Designing a minibinder for a putative GTP cyclohydrolase

The target is putative GTP cyclohydrolase 1 type 2 from Eubacteriales, possibly a single domain of it: MDLSNITQVKLEIYTPAEYIVVLRDSLTALGACKIGSYDHVISWQETKGCWRPLEDSNPFQGEKGSICTGEEVKLEVRCPVGLVSEAQKVIREIHPYEEPVINIIPLINDWFE

The starting binder has 69 residues: GVVKELTFVEDGERGTIKIVRLPSPDYYYAVLRYGGKKYAFDVDPDYNADTSNKKLRRLAERKLPELNQ

This is the structural model for those sequences.
């Protein structure tokens, strides 16, 4: 698969809900979250998850060695490929977790334009 | 980048608060660190490189309950 023709990605960011607004605003300021003549474009959905902090971790929540459960949101954002490195830096600066889950999913929408 | 930073003491423990500017568009947010935790949030445009240490410390004090909930 040749990814050299990818211009946009979807970012999936798992985060506590109180960070939705600052993430929306900061990513929009970078030039992400833009679709056509609209900016601040995000969507999110509530999710439940689990994790087990390992011995060398510094968990935001949860006890080392035990499977923890929690609630957060999956925040979805469209981002130009050229902005992804800077977007990740900003997300990691804002996000409360030591190792936030950030998925970068290539979009092929413009192959059909 | 970071345009203003303050180290403060609350209940005998050190914390920091910084103001970060993203240049395009001109956007500012704050990052508060205290007790091994971090809280980031939008700030009004009048929080910037010229913000006094006193005003920035009041912001940190106002936001500490959000961090320690």
């Amino acid at each position: 698969m040749d990814l050299s023709n990818i211009t946009q990605v979807k970012l999936e960011i798992y985060t506590p809900a109180e960070y939705i607004v600052v993430l929306r605003d900061s990513l929009t300021a970078l030039g992400a979250c833009k679709i056509g003549s609209y900016d601040h474009v995000i969507s999110w959905q509530e999710t439940k998850g689990c994790w087990r902090p390992l011995e060398d971790s510094n968990p935001f929540q949860g006890e080392k060695g035990s499977i923890c459960t929690g609630e957060e949101v999956k925040l979805e954002v469209r981002c130009p490929v050229g902005l992804v490195s800077e977007a990740q830096k900003v997300i990691r600066e804002i996000h409360p977790y030591e190792e936030p889950v950030i998925n970068i999913i290539p979009l092929i929408n413009d192959w059909f334009e | 980048g970071v345009v203003k930073e303050l180290t403060f003491v609350e209940d005998g423990e050190r914390g920091t608060i910084k103001i970060v500017r993203l240049p395009s568009p001109d956007y500012y947010y704050a990052v508060l660190r205290y007790g091994g935790k971090k809280y980031a949030f939008d700030v009004d445009p009048d929080y910037n490189a010229d913000t006094s240490n006193k005003k920035l410390r009041r912001l940190a004090e106002r936001k500490l309950p959000e961090l320690n909930q």

The site is mostly helical. One stretch of the target presents Y19, V22, D25, S26, A29 and L30, and another presents E86, V90, R92, E93 and I94 before entering a loop at H95 and P96. The binder meets them with loop residues L22, P25, Y27 and D42, and strand residues K18, Y29, V31, K38, Y39 and A40.

Every structure and effect here comes from a computer prediction of the interface, not from measurement. Each round makes one or more swaps in the baseline, the best binder so far.

What does the loop swap D42N do?

Result: Predicted binding is about level. The binder's aspartate lies against target V22 and close to the like charge of target D25. Asparagine keeps the V22 contact and hydrogen bonds to D25, but contacts with target A29 and Y19 are lost elsewhere, perhaps offsetting this. The baseline keeps D42.

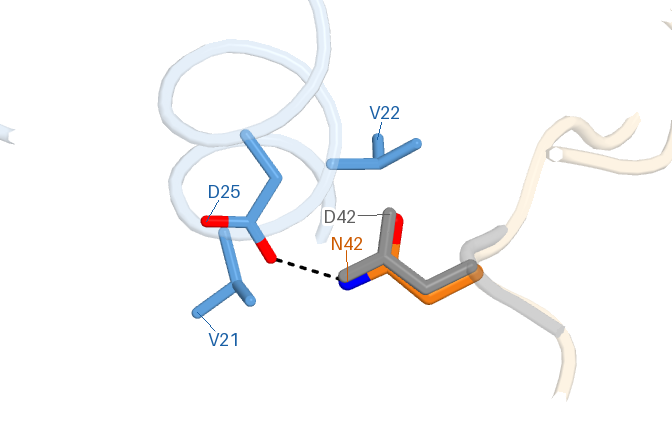
D42N beside target V21, V22 and D25, with the old side chain gray, the new one orange and target residues blue. Throughout, dashed lines are the polar contacts of just the one model drawn; some don't hold up in repeat predictions, and the text doesn't count them.

How does P23R, in another loop, fare?

Result: It brings a predicted gain. Proline has no lasting contact, whereas the long arginine rests on target L30 and hydrogen bonds to its backbone, probably adding an anchor. Binder Y27 also gains a bond to the backbone of target V22, although binder P25 leaves target A29. This becomes the baseline.

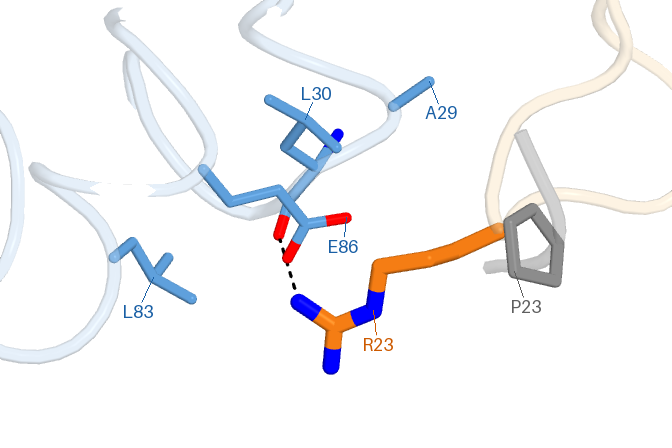
P23R beside target A29, L30, L83 and E86.

What happens next door with L22I?

Result: Computed binding goes down. Both isomers nestle against target S26, A29, L30 and V90, and the only loss is binder D42's packing against target D25, so the contacts do not readily explain the drop. The baseline keeps L22.

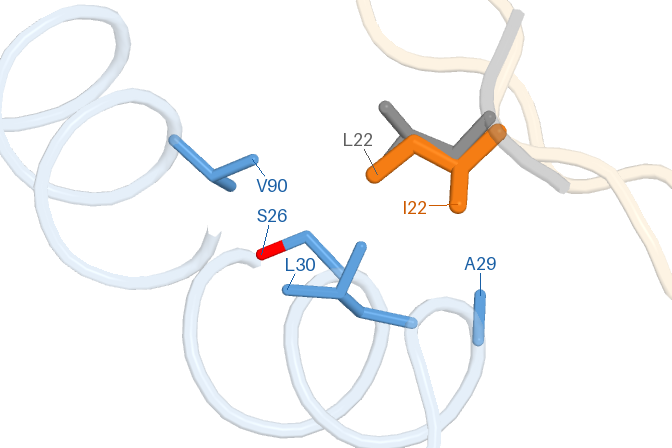
L22I among target S26, A29, L30 and V90.

And L22T, at the same position?

Result: It comes out behind in the prediction. Where leucine covers a largely nonpolar patch, threonine only grazes target A29, and is probably too small and polar to fill the space. Binder Y29 picks up target S26, but the swap is dropped.

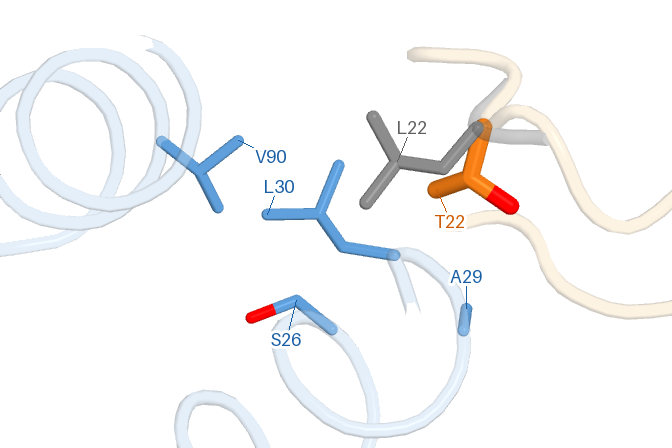
L22T among target S26, A29, L30 and V90.

What follows from R23S?

Result: The predicted loss is large. Serine appears too short to reach target L30, and both the packing and the backbone bond there vanish. Binder Y27 and Y29 also lose their holds on target V22, suggesting that the effect spreads to nearby residues. R23 stays.

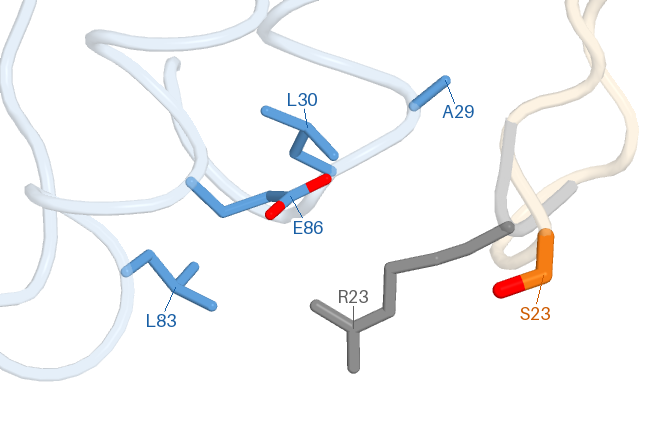
R23S beside target A29, L30, L83 and E86.

What does K38R do on the fourth strand?

Result: It is predicted to impair binding severely. Lysine hydrogen bonds to the backbone of target R92, E93 and H95, where a helix ends and exposed carbonyls typically welcome a positive group. Arginine retains only the H95 bond, also losing contact with target Y19 and P96. Since the charge is unchanged, the fit of lysine's compact tip probably matters. K38 stays.

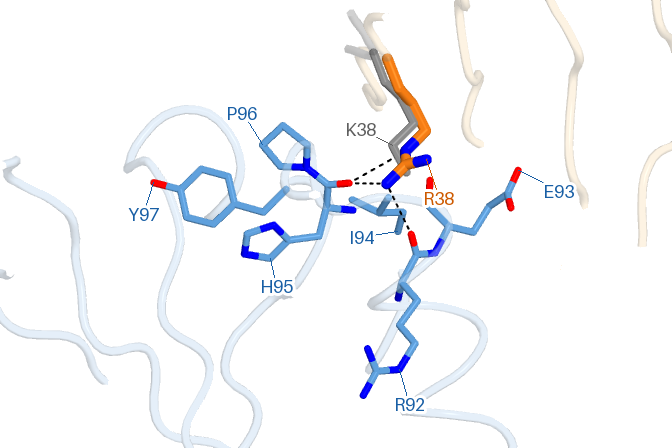
K38R beside target residues R92 through Y97.

How do K18E, R23L, Y39N and A40E fare together?

Result: Computed binding falls sharply, and the binder cannot be placed reliably. In the baseline, K18 forms a salt bridge with target E93, while R23, Y39 and A40 touch target L30, Y19 and I94 respectively. New acids facing E93 and the nonpolar I94 are plausible problems, but no single swap can be blamed. None is kept.

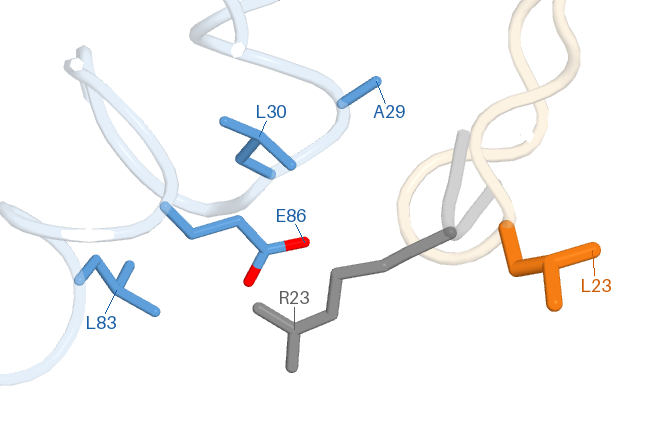
R23L laid onto the earlier design's pose, near target A29, L30, L83 and E86.

What about A40N alone, on the fourth strand?

Result: This comes out far behind in the prediction, with no dependable arrangement of the complex. Alanine's methyl group sits against target I94. The likely reading is that this snug, nonpolar spot cannot accept a larger, polar amide. The baseline keeps A40.

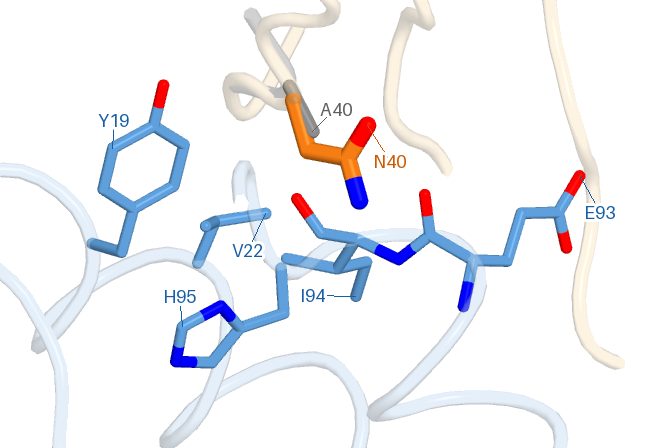
A40N laid onto the earlier design's pose, near target Y19, V22 and I94.

What comes of combining S24Y, Y27K, K38I and D42M?

Result: There is a large predicted loss, and the binder's placement becomes uncertain. Isoleucine cannot supply the side-chain bonds of binder K38, and Y27K removes a ring that lies across target D25, S26 and A29. Either could matter, though neither is separated from the other swaps. All are dropped.

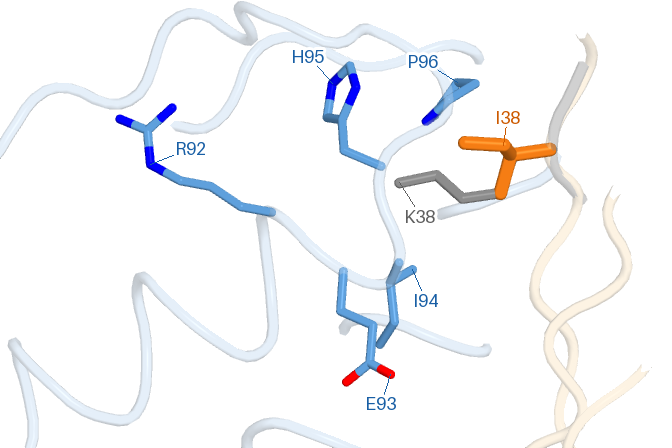
K38I laid onto the earlier design's pose, near target R92 through P96.

How does the binder respond to R23V, V31R, A40Y and F41L?

Result: Computed binding goes far down, leaving no trustworthy pose. Valine removes the arginine that holds target L30, and tyrosine may crowd target I94, consistent with A40N. Binder V31 and F41 only brush the target beforehand, and their share is unknown. The baseline stands.

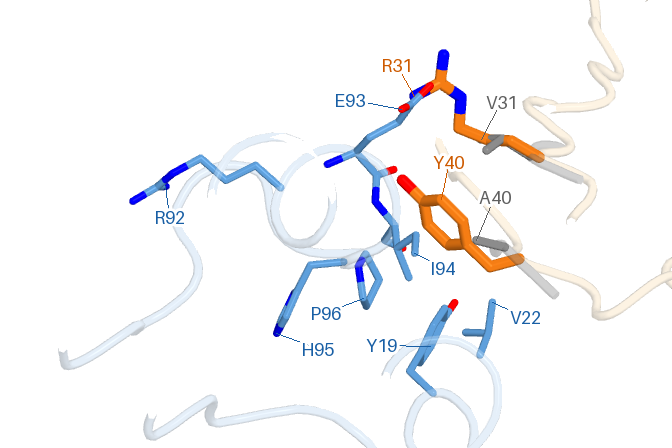
A40Y and V31R laid onto the earlier design's pose, near target Y19, V22, E93 and I94.

What do T7D, D42P, D46N and A49V do as a set?

Result: They are predicted to impair binding greatly. Of these positions only 42 meets the target, where proline keeps V22 but leaves D25. Binder Y27 and Y29 lose contacts with target V22, and Y29 also leaves target E93. Proline's rigid backbone may shift the binder, though the other swaps could act indirectly. None carries forward.

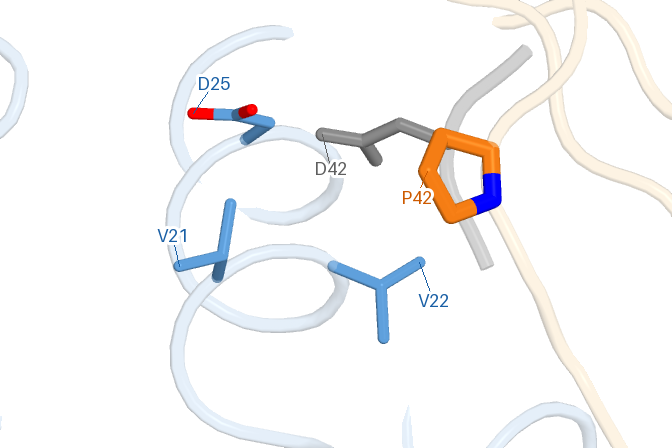
D42P beside target V21, V22 and D25.

What do L22I, P25S, D42N and P65R do together?

Result: They bring a large predicted gain. Binder I22 covers the same patch as leucine, and N42 replaces the charge repulsion at target D25 with a hydrogen bond. Binder S25 just skims target A29, and R65, in the binder's helix, makes no steady contact. Binder K38 and Y39 let go of target Y19, and binder Y29 leaves target E93.

Alone, L22I is a predicted loss and D42N is neutral on the starting design, so the gain may come from the other swaps or from the combination. The contacts do not settle which. All four enter the baseline.

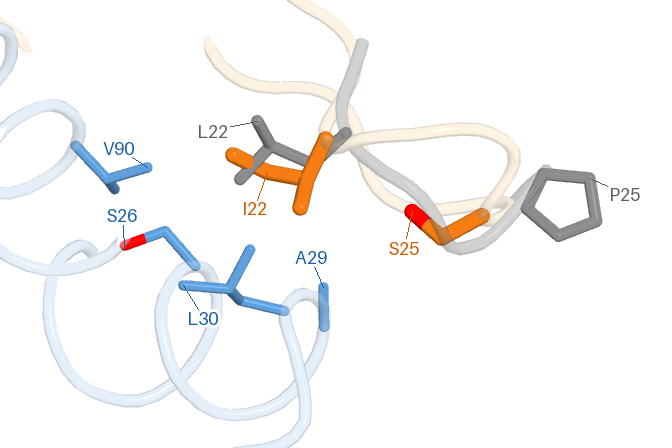
L22I and P25S near target S26, A29, L30 and V90.

Where does a round of I22T, S24N, F41W and D46E lead?

Result: It finishes far behind in the prediction. Threonine holds target A29 and L30 but gives up S26 and V90, echoing L22T, and binder Y27 loses its bond to target V22. Binder W41 hardly reaches the target, and N24 and E46 stay clear. Thinner packing at position 22 is a likely contributor. The set is dropped.

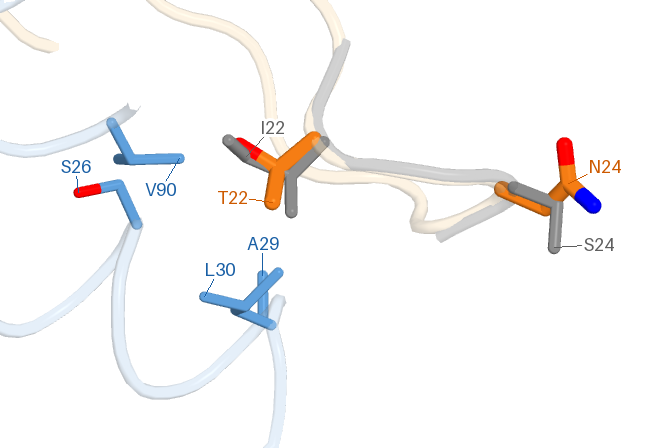
I22T and S24N near target S26, A29, L30 and V90.

How about G1R, T7E, R23P and N48R?

Result: Computed binding goes down. In this baseline, binder R23 forms a salt bridge with target E86 as well as holding target L30, and proline does neither. The other positions have no lasting contact before or after, making R23P the likeliest cause. The baseline is unchanged.

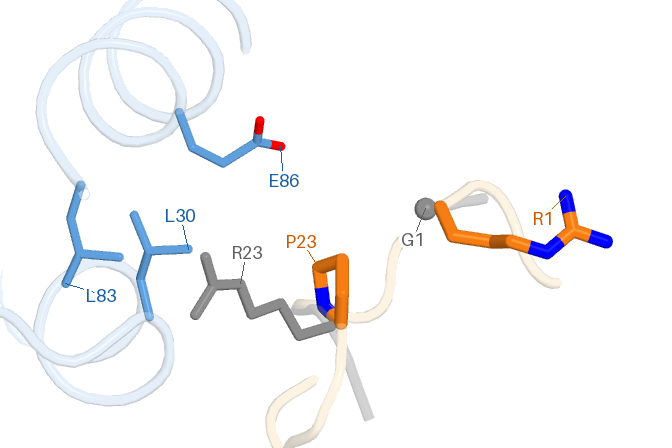
R23P and G1R, shown with target L30, L83 and E86.

What is the effect of I22V, S25T, D46S and D50S?

Result: A large predicted loss follows. The binder's shorter valine still meets target S26, A29 and L30 but misses V90, even as binder T25 settles against target A29 and binder N42 gains target V21. The serines make no steady contact. Reaching V90 again seems useful, though this round does not isolate it. None is kept.

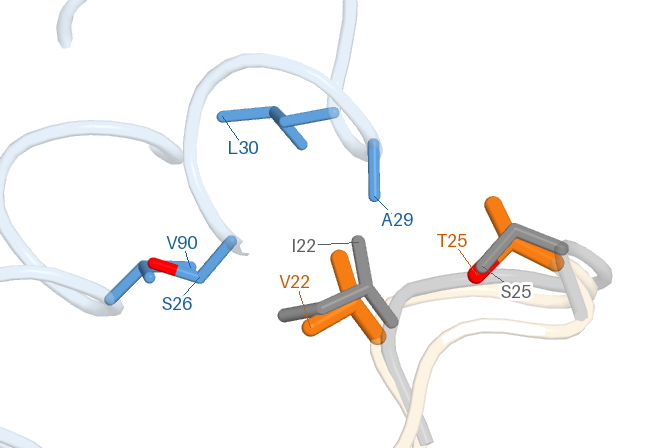
I22V and S25T near target S26, A29, L30 and V90.

What does V31H do on the third strand?

Result: Predicted binding hardly moves. Valine only grazes target E93, while histidine leans on it and hydrogen bonds to its side chain and backbone. Binder K38 and N42 add contacts too, but Y27 loses its bond to target V22. The new bonds may merely repay the cost of displacing water. V31 stays.

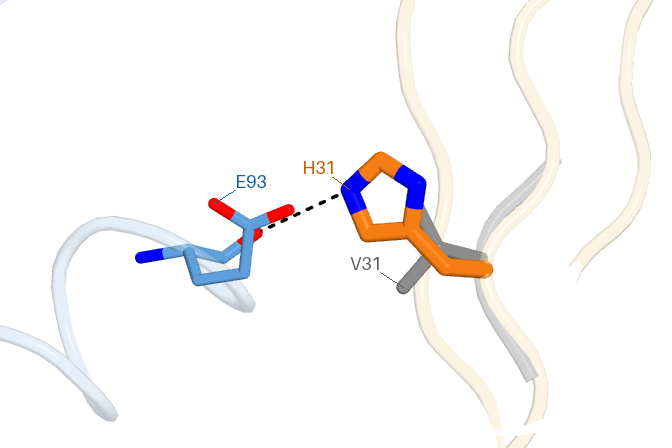
V31H beside target E93.

And R33M, along the same strand?

Result: The prediction is essentially a tie. Arginine has only a glancing contact with target E93 and methionine has no steady one, suggesting that this charge contributes little. The baseline keeps R33.

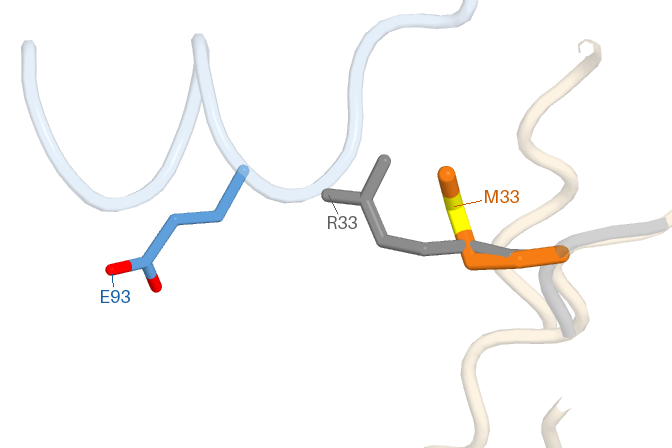
R33M with target E93.

The best design overall carries L22I, P23R, P25S, D42N and P65R, and comes out far ahead of the start in the prediction, with a confidently modelled interface: GVVKELTFVEDGERGTIKIVRIRSSDYYYAVLRYGGKKYAFNVDPDYNADTSNKKLRRLAERKLRELNQ

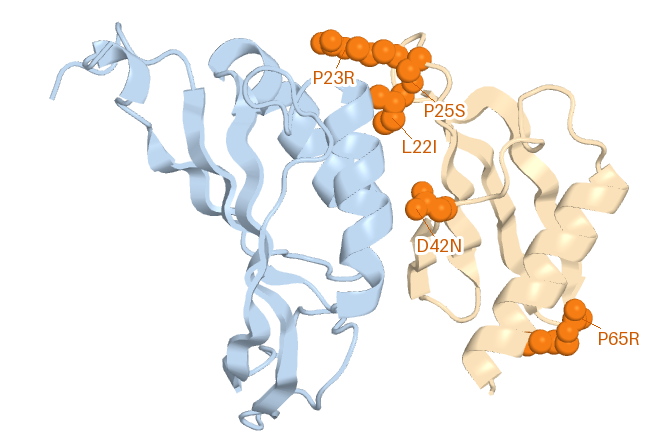
The final complex, with the target pale blue, the binder pale orange and side chains that differ from the start as orange spheres.

Against this target, the predictions favor lysine at binder position 38, bonding to the backbone of target R92, E93 and H95, and arginine at 23, reaching target L30 and E86. They favor a small alanine at 40 against target I94, and a nonpolar side chain at 22 long enough to reach target V90: leucine, or isoleucine alongside its companion swaps. The best design also lays Y27 across target D25, S26 and A29, sets Y29 against target V22 and I94, and pairs N42 with target D25, although no round shows a separate benefit for these.

The predictions argue against shortening binder positions 22 or 23, putting arginine at 38, or adding bulk or polarity at 40, and less directly against proline at 42. An extra hydrogen bond to target D25 or E93 is not enough by itself to raise computed binding.